# Designing a minibinder for a CBS domain-containing protein

The target is a CBS domain-containing protein from Chloroflexota.

Target sequence: MEVLMNYHLTAQEIMQTEIASISGNASVREAVLAMRYNGTRSLLVFLSDDTKTYGIISYTDVVHKVLAEGKDASQVLVRSIATIPAHTILADTTIQYIAQVFREHNIGHAPVLDEKHRVIGVVSMTDLITEGISEPE

Starting binder: MSKRRFPFGGMSKEELLELYKSNRDEFYELFEEYVEELYEEHGYDVDDEEFREERKEFNKFMNDLQREYAAEYRAKKKAAKEEEQ

Modelled complex:
Amino acid sequence: MEVLMNYHLTAQEIMQTEIASISGNASVREAVLAMRYNGTRSLLVFLSDDTKTYGIISYTDVVHKVLAEGKDASQVLVRSIATIPAHTILADTTIQYIAQVFREHNIGHAPVLDEKHRVIGVVSMTDLITEGISEPE
Amino acid sequence: MSKRRFPFGGMSKEELLELYKSNRDEFYELFEEYVEELYEEHGYDVDDEEFREERKEFNKFMNDLQREYAAEYRAKKKAAKEEEQ
Repeated sequence: MEVLMNYHLTAQEIMQTEIASISGNASVREAVLAMRYNGTRSLLVFLSDDTKTYGIISYTDVVHKVLAEGKDASQVLVRSIATIPAHTILADTTIQYIAQVFREHNIGHAPVLDEKHRVIGVVSMTDLITEGISEPE
Repeated sequence: MSKRRFPFGGMSKEELLELYKSNRDEFYELFEEYVEELYEEHGYDVDDEEFREERKEFNKFMNDLQREYAAEYRAKKKAAKEEEQ
């Protein structure tokens, strides 16, 4: 009796393909609004086209870098607290390795890249748990 | 009964794009009103399939908008810097 551990699944198979985003020049207040609308705890952060660099902002960033510091979310830019560049995951990375990356970088969300380095989704701690530990059907 | 909620503010997508470029604060004020209306009047449920499709359309619009805005912002900033010299 085992088969509750789905270590063989990859980022591409477990990720969320709806990508919600925010400009790095937006305020944290605006980011929180977008998170509410999307029902998500992270947003992909767009920077200038010249860099092609993506960031990521999460609830953890807001809690640690805005709330814990007593700042006004409307006065804080997303780019000032986001992780830039975001730590990314390749599409064929397995659950175990994703979890190791999350632990190593102390993150809970990561953009997933295809072989051409295009963002194709976002994988989260929730995805890892929900898909990685399941009951047999 | 349920209507498409995007685009919002009584504006077309093109009008919202122009608003974002000219007055980002007003864009987000309208967006906030839209979000509050969704929760208060429409029983917004993030897991509802109908709202999920609307969110996909909104997010595609925002991704495209942010790419276009970044390019235009760079052009305006460059022109302003040259004028100050």

Every structure and effect described here comes from computational prediction, not measurement.

## Step 1: R24N/R55Y/N63D

Problem: With R24N/R55Y/N63D, would the binder be predicted to hold the target more firmly?

Solution: No, far less firmly. Originally, binder R24 forms a salt bridge with target E30, R55 rests against target Y37 and N38, and N63 hydrogen-bonds to target S21. The variant cannot be placed reliably, and no single mutation can be blamed.

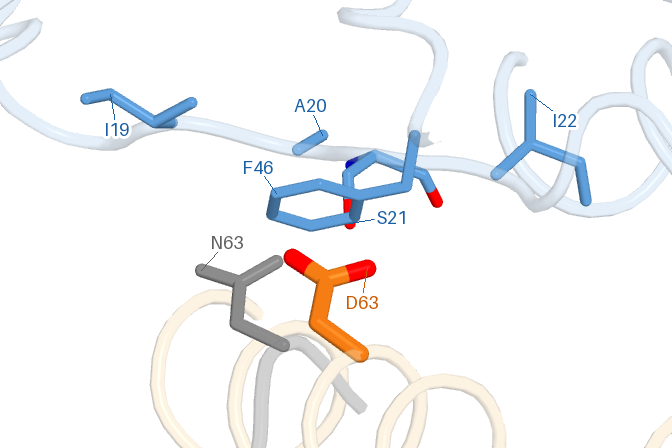
N63D near target S21, overlaid on the earlier pose, with the old side chain gray, the new one orange and target residues blue. The close-ups each come from a single predicted structure, whose polar contacts are dashed; the discussion ignores those that don't recur across predictions.

## Step 2: L38F

Problem: Will L38F strengthen predicted binding?

Solution: No, it weakens it. L38, in the binder's second helix, lies against target Y37. With phenylalanine the pose becomes uncertain, perhaps because the larger ring fits poorly.

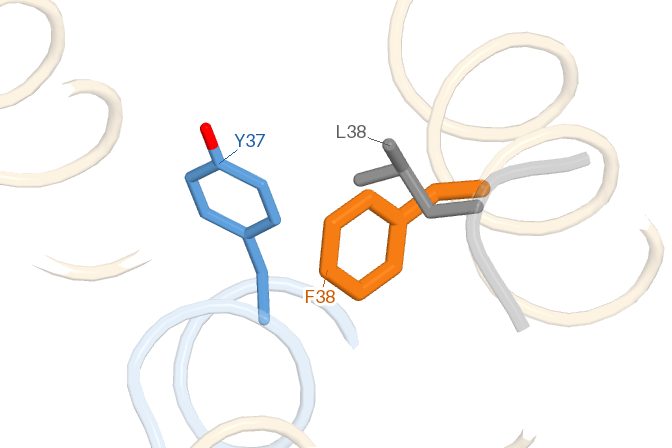
L38F beside target Y37.

## Step 3: L38D/R52H/R74N

Problem: Is L38D/R52H/R74N a stronger binder in the model?

Solution: No, much weaker, with no dependable pose. Binder R52 had no stable contact, and R74 only grazed target S48 and D49. Burying a charge against target Y37 makes L38D a suspect, though it is not tested alone.

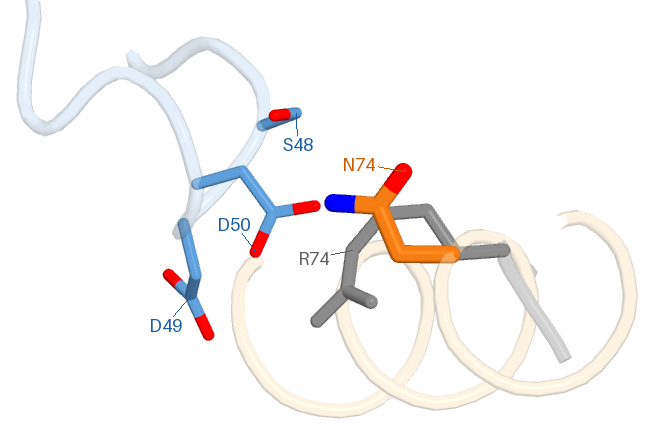
R74N near target S48 and D49, overlaid on the earlier pose.

## Step 4: Y34Q

Problem: Would Y34Q give a firmer predicted hold?

Solution: No, a looser one. Binder Y34 both hydrogen-bonds to and packs against target Y37, whereas glutamine hardly reaches it. Binder R5 gains contact with that tyrosine, but R55 loses it. The aromatic ring at 34 seems to matter.

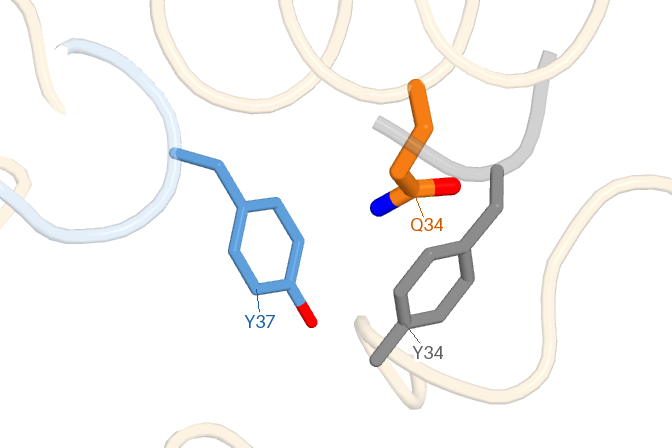
Y34Q beside target Y37.

## Step 5: Q66H

Problem: Is Q66H expected to make the binder engage more strongly?

Solution: Yes, far more strongly, and this becomes the working design. In the third helix, histidine keeps glutamine's hydrogen bond to target S21 and its packing on I22, S23 and F46, while adding packing on S21. Binder K56 gains a backbone hydrogen bond with target E18. A flat, polar ring may suit this strand, though these modest changes hardly explain so large a gain.

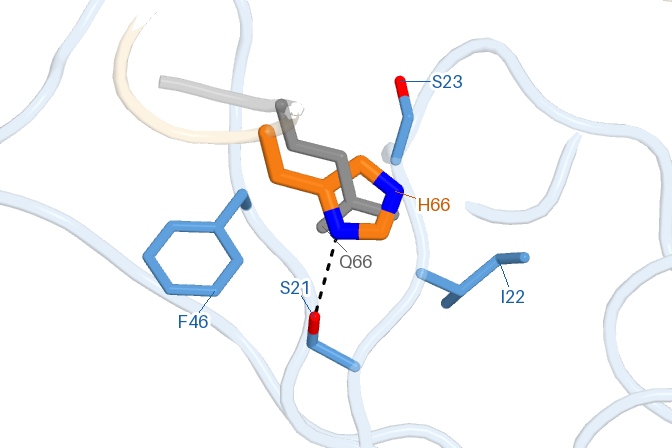
Q66H with target S21, I22, S23 and F46.

## Step 6: Y28L

Problem: Is the Y28L variant a stronger predicted binder?

Solution: No, weaker. In the second helix, leucine touches target R29 as well as the E30 that tyrosine covered. Binder Y20 and H66 gain hydrogen bonds to target E30, while binder R24 and K56 lose theirs to target N25 and E18. This exchange does not clearly explain the decline.

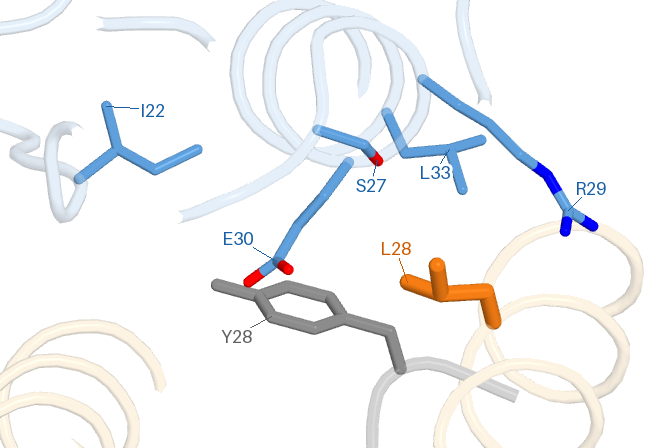
Y28L near target R29, E30 and L33.

## Step 7: Y28L/E29D/A70D

Problem: Had the working design carried Y28L/E29D/A70D, would its modelled grip be firmer?

Solution: Yes, firmer, and all three mutations are carried forward. Binder L28 now packs against target R29, E30 and L33. Binder D29 forms a salt bridge with target R29, which the glutamate it replaces did not, and binder D25 joins in. Binder D70 keeps alanine's contact with target S48 and adds hydrogen bonds to S23 and N25. Since Y28L alone hurt, the aspartates probably help, but their shares cannot be separated.

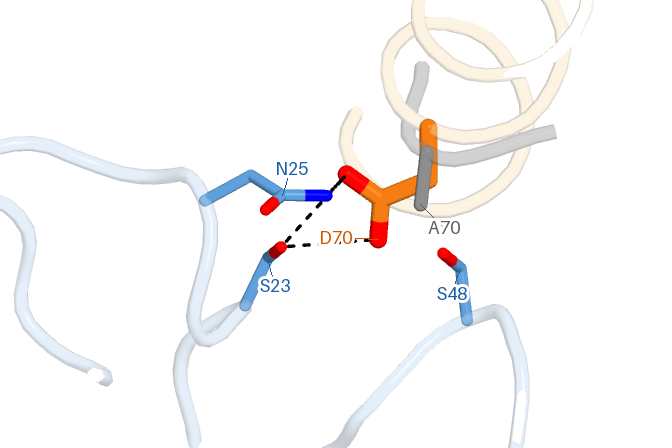
A70D with target S23, N25 and S48, the old binder overlaid on the new pose.

## Step 8: V46F

Problem: Will V46F bring stronger predicted engagement?

Solution: No, weaker. V46, in a binder loop, brushes target Y37, N38 and G39, while phenylalanine finds no lasting contact. Binder F51 reaches target Y37, but Y44 lets go of it, and binder R52 loses its salt bridge to target E18. The added bulk may displace the loop.

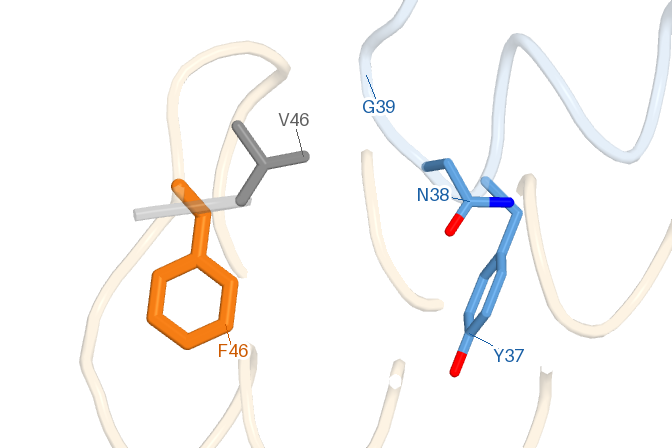
V46F near target Y37, N38 and G39.

## Step 9: F27Y/L38S/E54Q

Problem: Is F27Y/L38S/E54Q computed to be a stronger binder?

Solution: No, it binds about as well, and is not kept. Binder position 27 stays out of contact. Binder S38 gives up most of leucine's packing on target Y37, while Q54 hydrogen-bonds to that tyrosine, which E54 only skimmed. Binder Y39 replaces Y44 against it too, so gains may offset losses.

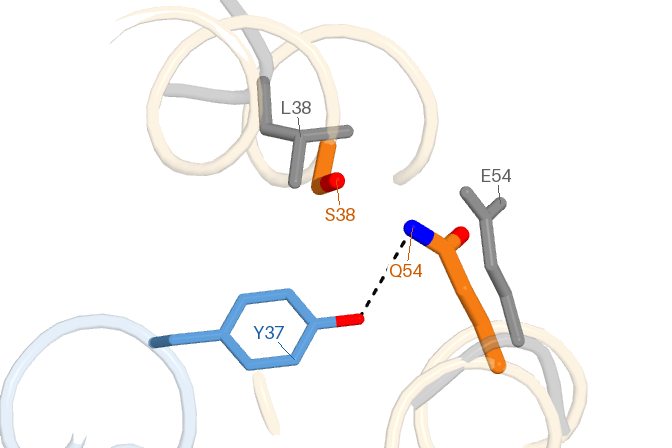
L38S and E54Q around target Y37.

## Step 10: L28Q/R52N/D70E

Problem: Would L28Q/R52N/D70E be expected to hold the target more firmly?

Solution: No, much less firmly. Binder Q28 touches target E30 but no longer R29 or L33, and binder N52 drops the salt bridge to target E18. Binder E70 keeps aspartate's hydrogen bonds and adds contacts with target G24, F46 and L47. More contacts at one position do not guarantee a better interface.

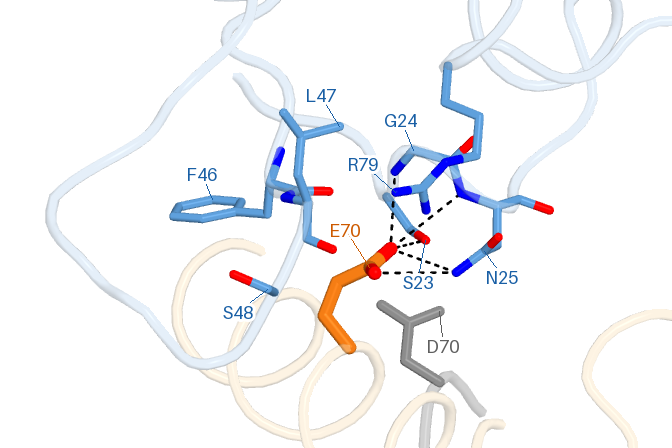
D70E among target S23, G24, N25, F46, L47 and S48.

## Step 11: F31E/Y44I/R55L

Problem: Will F31E/Y44I/R55L let the binder engage more strongly in the model?

Solution: No, far less strongly, and no reliable pose emerges. All three original side chains touch target Y37. Binder F31 also covers target L33 and A34, a nonpolar patch ill suited to glutamate. Isoleucine lacks the hydroxyl of binder Y44, and leucine cannot replace the salt bridge from binder R55 to target E18. Any of these could contribute.

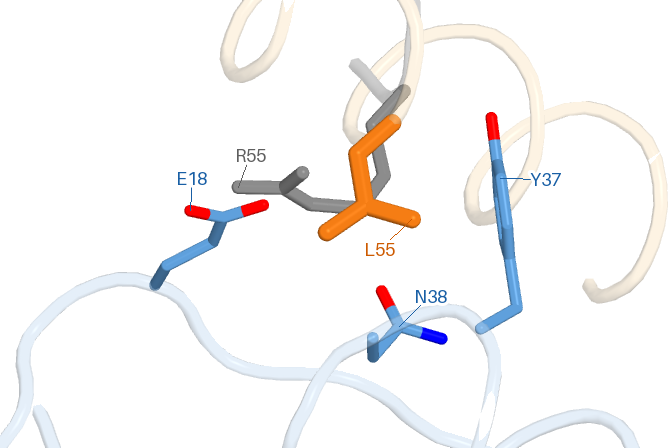
R55L near target E18, Y37 and N38, overlaid on the earlier pose.

## Step 12: D25P/L38F/Y73E

Problem: Is D25P/L38F/Y73E a stronger predicted binder?

Solution: No, weaker. Proline removes the salt bridge from binder D25 to target R29. Binder F38 still packs on target Y37, but Y44 loses its hold there, and position 73 makes no stable contact either way. Both the lost charge and L38F, unfavorable earlier, are plausible causes.

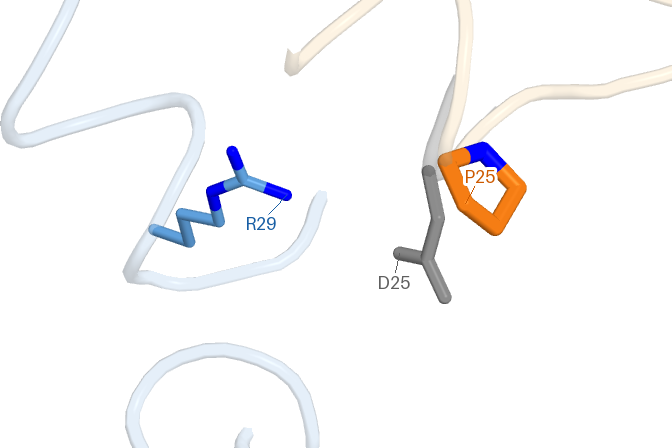
D25P beside target R29.

## Step 13: N63Q/H66Y/R74T

Problem: With N63Q/H66Y/R74T, would the computed hold be firmer?

Solution: No, about as firm, so the working design stays. Binder Q63 and T74 lose hydrogen bonds to target S21 and the backbone of S48, respectively. Binder Y66 keeps histidine's hydrogen bond to target E30 and packing on I22 and S23, adding packing on E30 and F46. Another polar ring appears acceptable here.

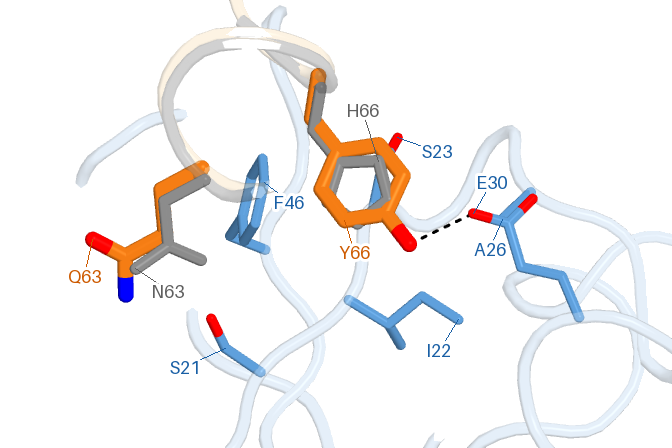
H66Y and N63Q near target S21, I22, S23, E30 and F46.

## Step 14: R55Y

Problem: Will R55Y strengthen the modelled interaction?

Solution: No, it weakens it greatly. In the third helix, binder R55 pairs its charge with target E18 and lies against target Y37 and N38. Tyrosine keeps only the Y37 contact. Arginine's reach and charge both seem valuable, consistent with the poor showing of the earlier variants that replace it.

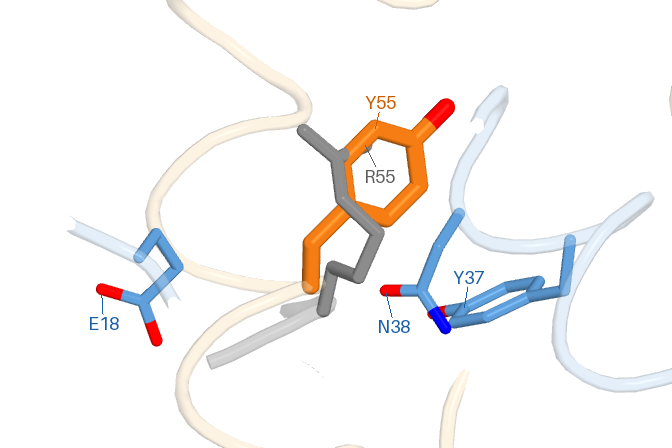
R55Y with target E18, Y37 and N38.

## Step 15: Y20W/R24E/E32V

Problem: Is Y20W/R24E/E32V expected to be a stronger binder?

Solution: No, far weaker, with an unresolved pose. Previously, binder Y20 hydrogen-bonded to target E30, R24 to the backbone of target N25, and E32 paired with target R29. The mutations remove a hydroxyl, put an acid near target E30 and erase a charge pair, and their effects cannot be separated.

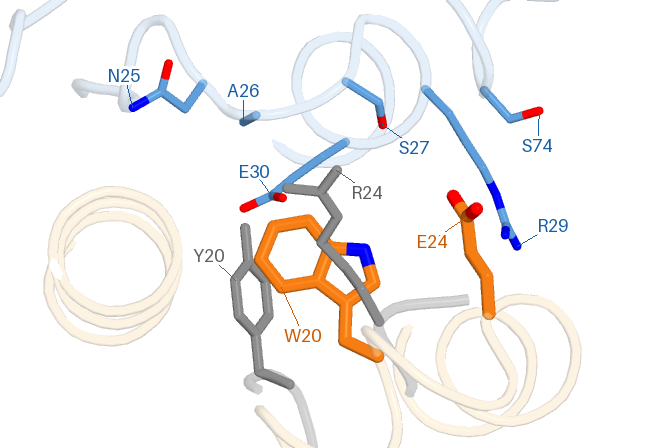
R24E and Y20W near target N25, R29 and E30, overlaid on the earlier pose.

## Step 16: F31M/R55L/M62V

Problem: Would F31M/R55L/M62V give a firmer predicted grip?

Solution: No, a much looser one, without a trustworthy pose. Binder M62 only grazed target E30. Losing binder R55 may be enough to explain the drop, so we cannot tell whether methionine can replace the F31 ring on target L33, A34 and Y37.

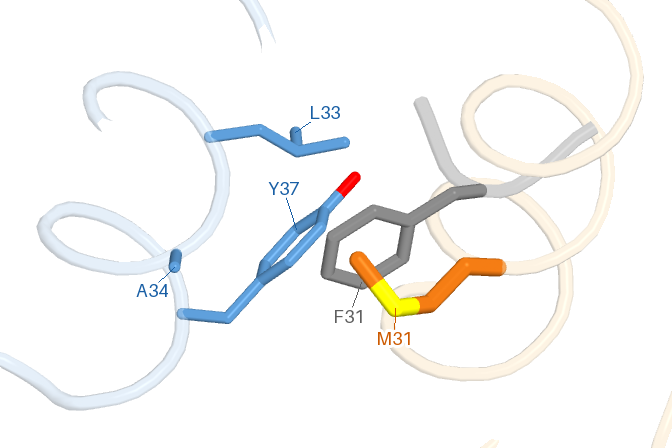
F31M against target L33, A34 and Y37.

## Step 17: F27Y

Problem: Is F27Y predicted to make the binder engage more strongly?

Solution: No, about as strongly, and it is not kept. Neither ring at this second-helix position makes steady contact with the target, so the extra hydroxyl probably has little to offer.

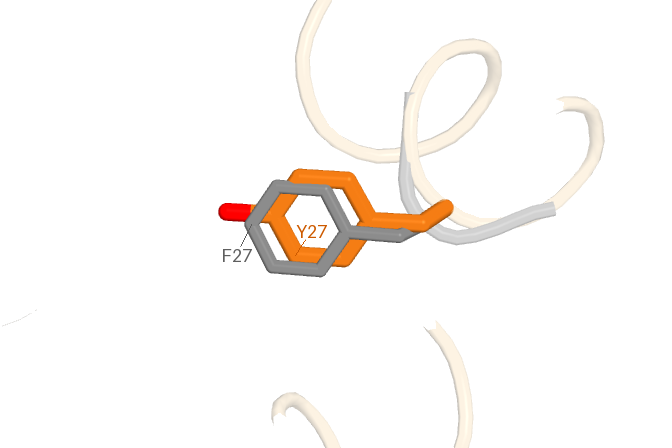
F27Y, with no target residue close enough to be drawn.

## What this target wants

The best design carries Y28L/E29D/Q66H/A70D. It is predicted to bind far more strongly than the start, with a confidently modelled interface.

Final binder: MSKRRFPFGGMSKEELLELYKSNRDEFLDLFEEYVEELYEEHGYDVDDEEFREERKEFNKFMNDLHREYDAEYRAKKKAAKEEEQ

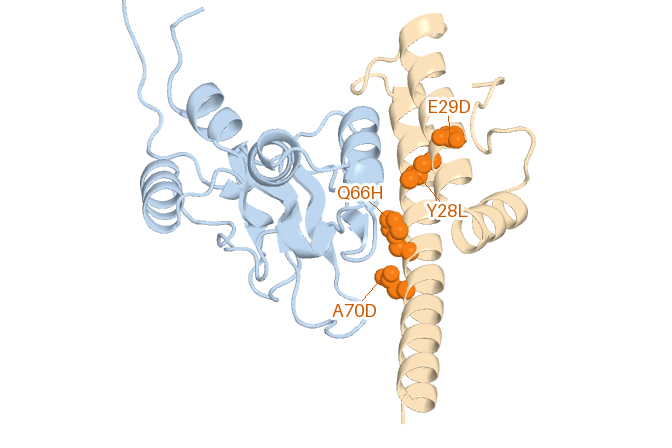
The final complex, with the target pale blue, the binder pale orange and side chains that differ from the start as orange spheres.

The predictions favor surrounding target Y37 with aromatic and nonpolar side chains: binder F31, Y34, V35, L38, Y44 and F58. Around that core they favor complementary charges, with binder D25, D29 and E32 facing target R29, and binder R52 and R55 facing target E18. Along the target's S21–S23 strand, they favor a polar ring at binder position 66. Binder D70, bonding to target S23 and N25, and binder L28 are supported only in combination with D29.

They disfavor glutamine at binder position 34, phenylalanine at 38 or 46, and above all the loss of arginine at 55.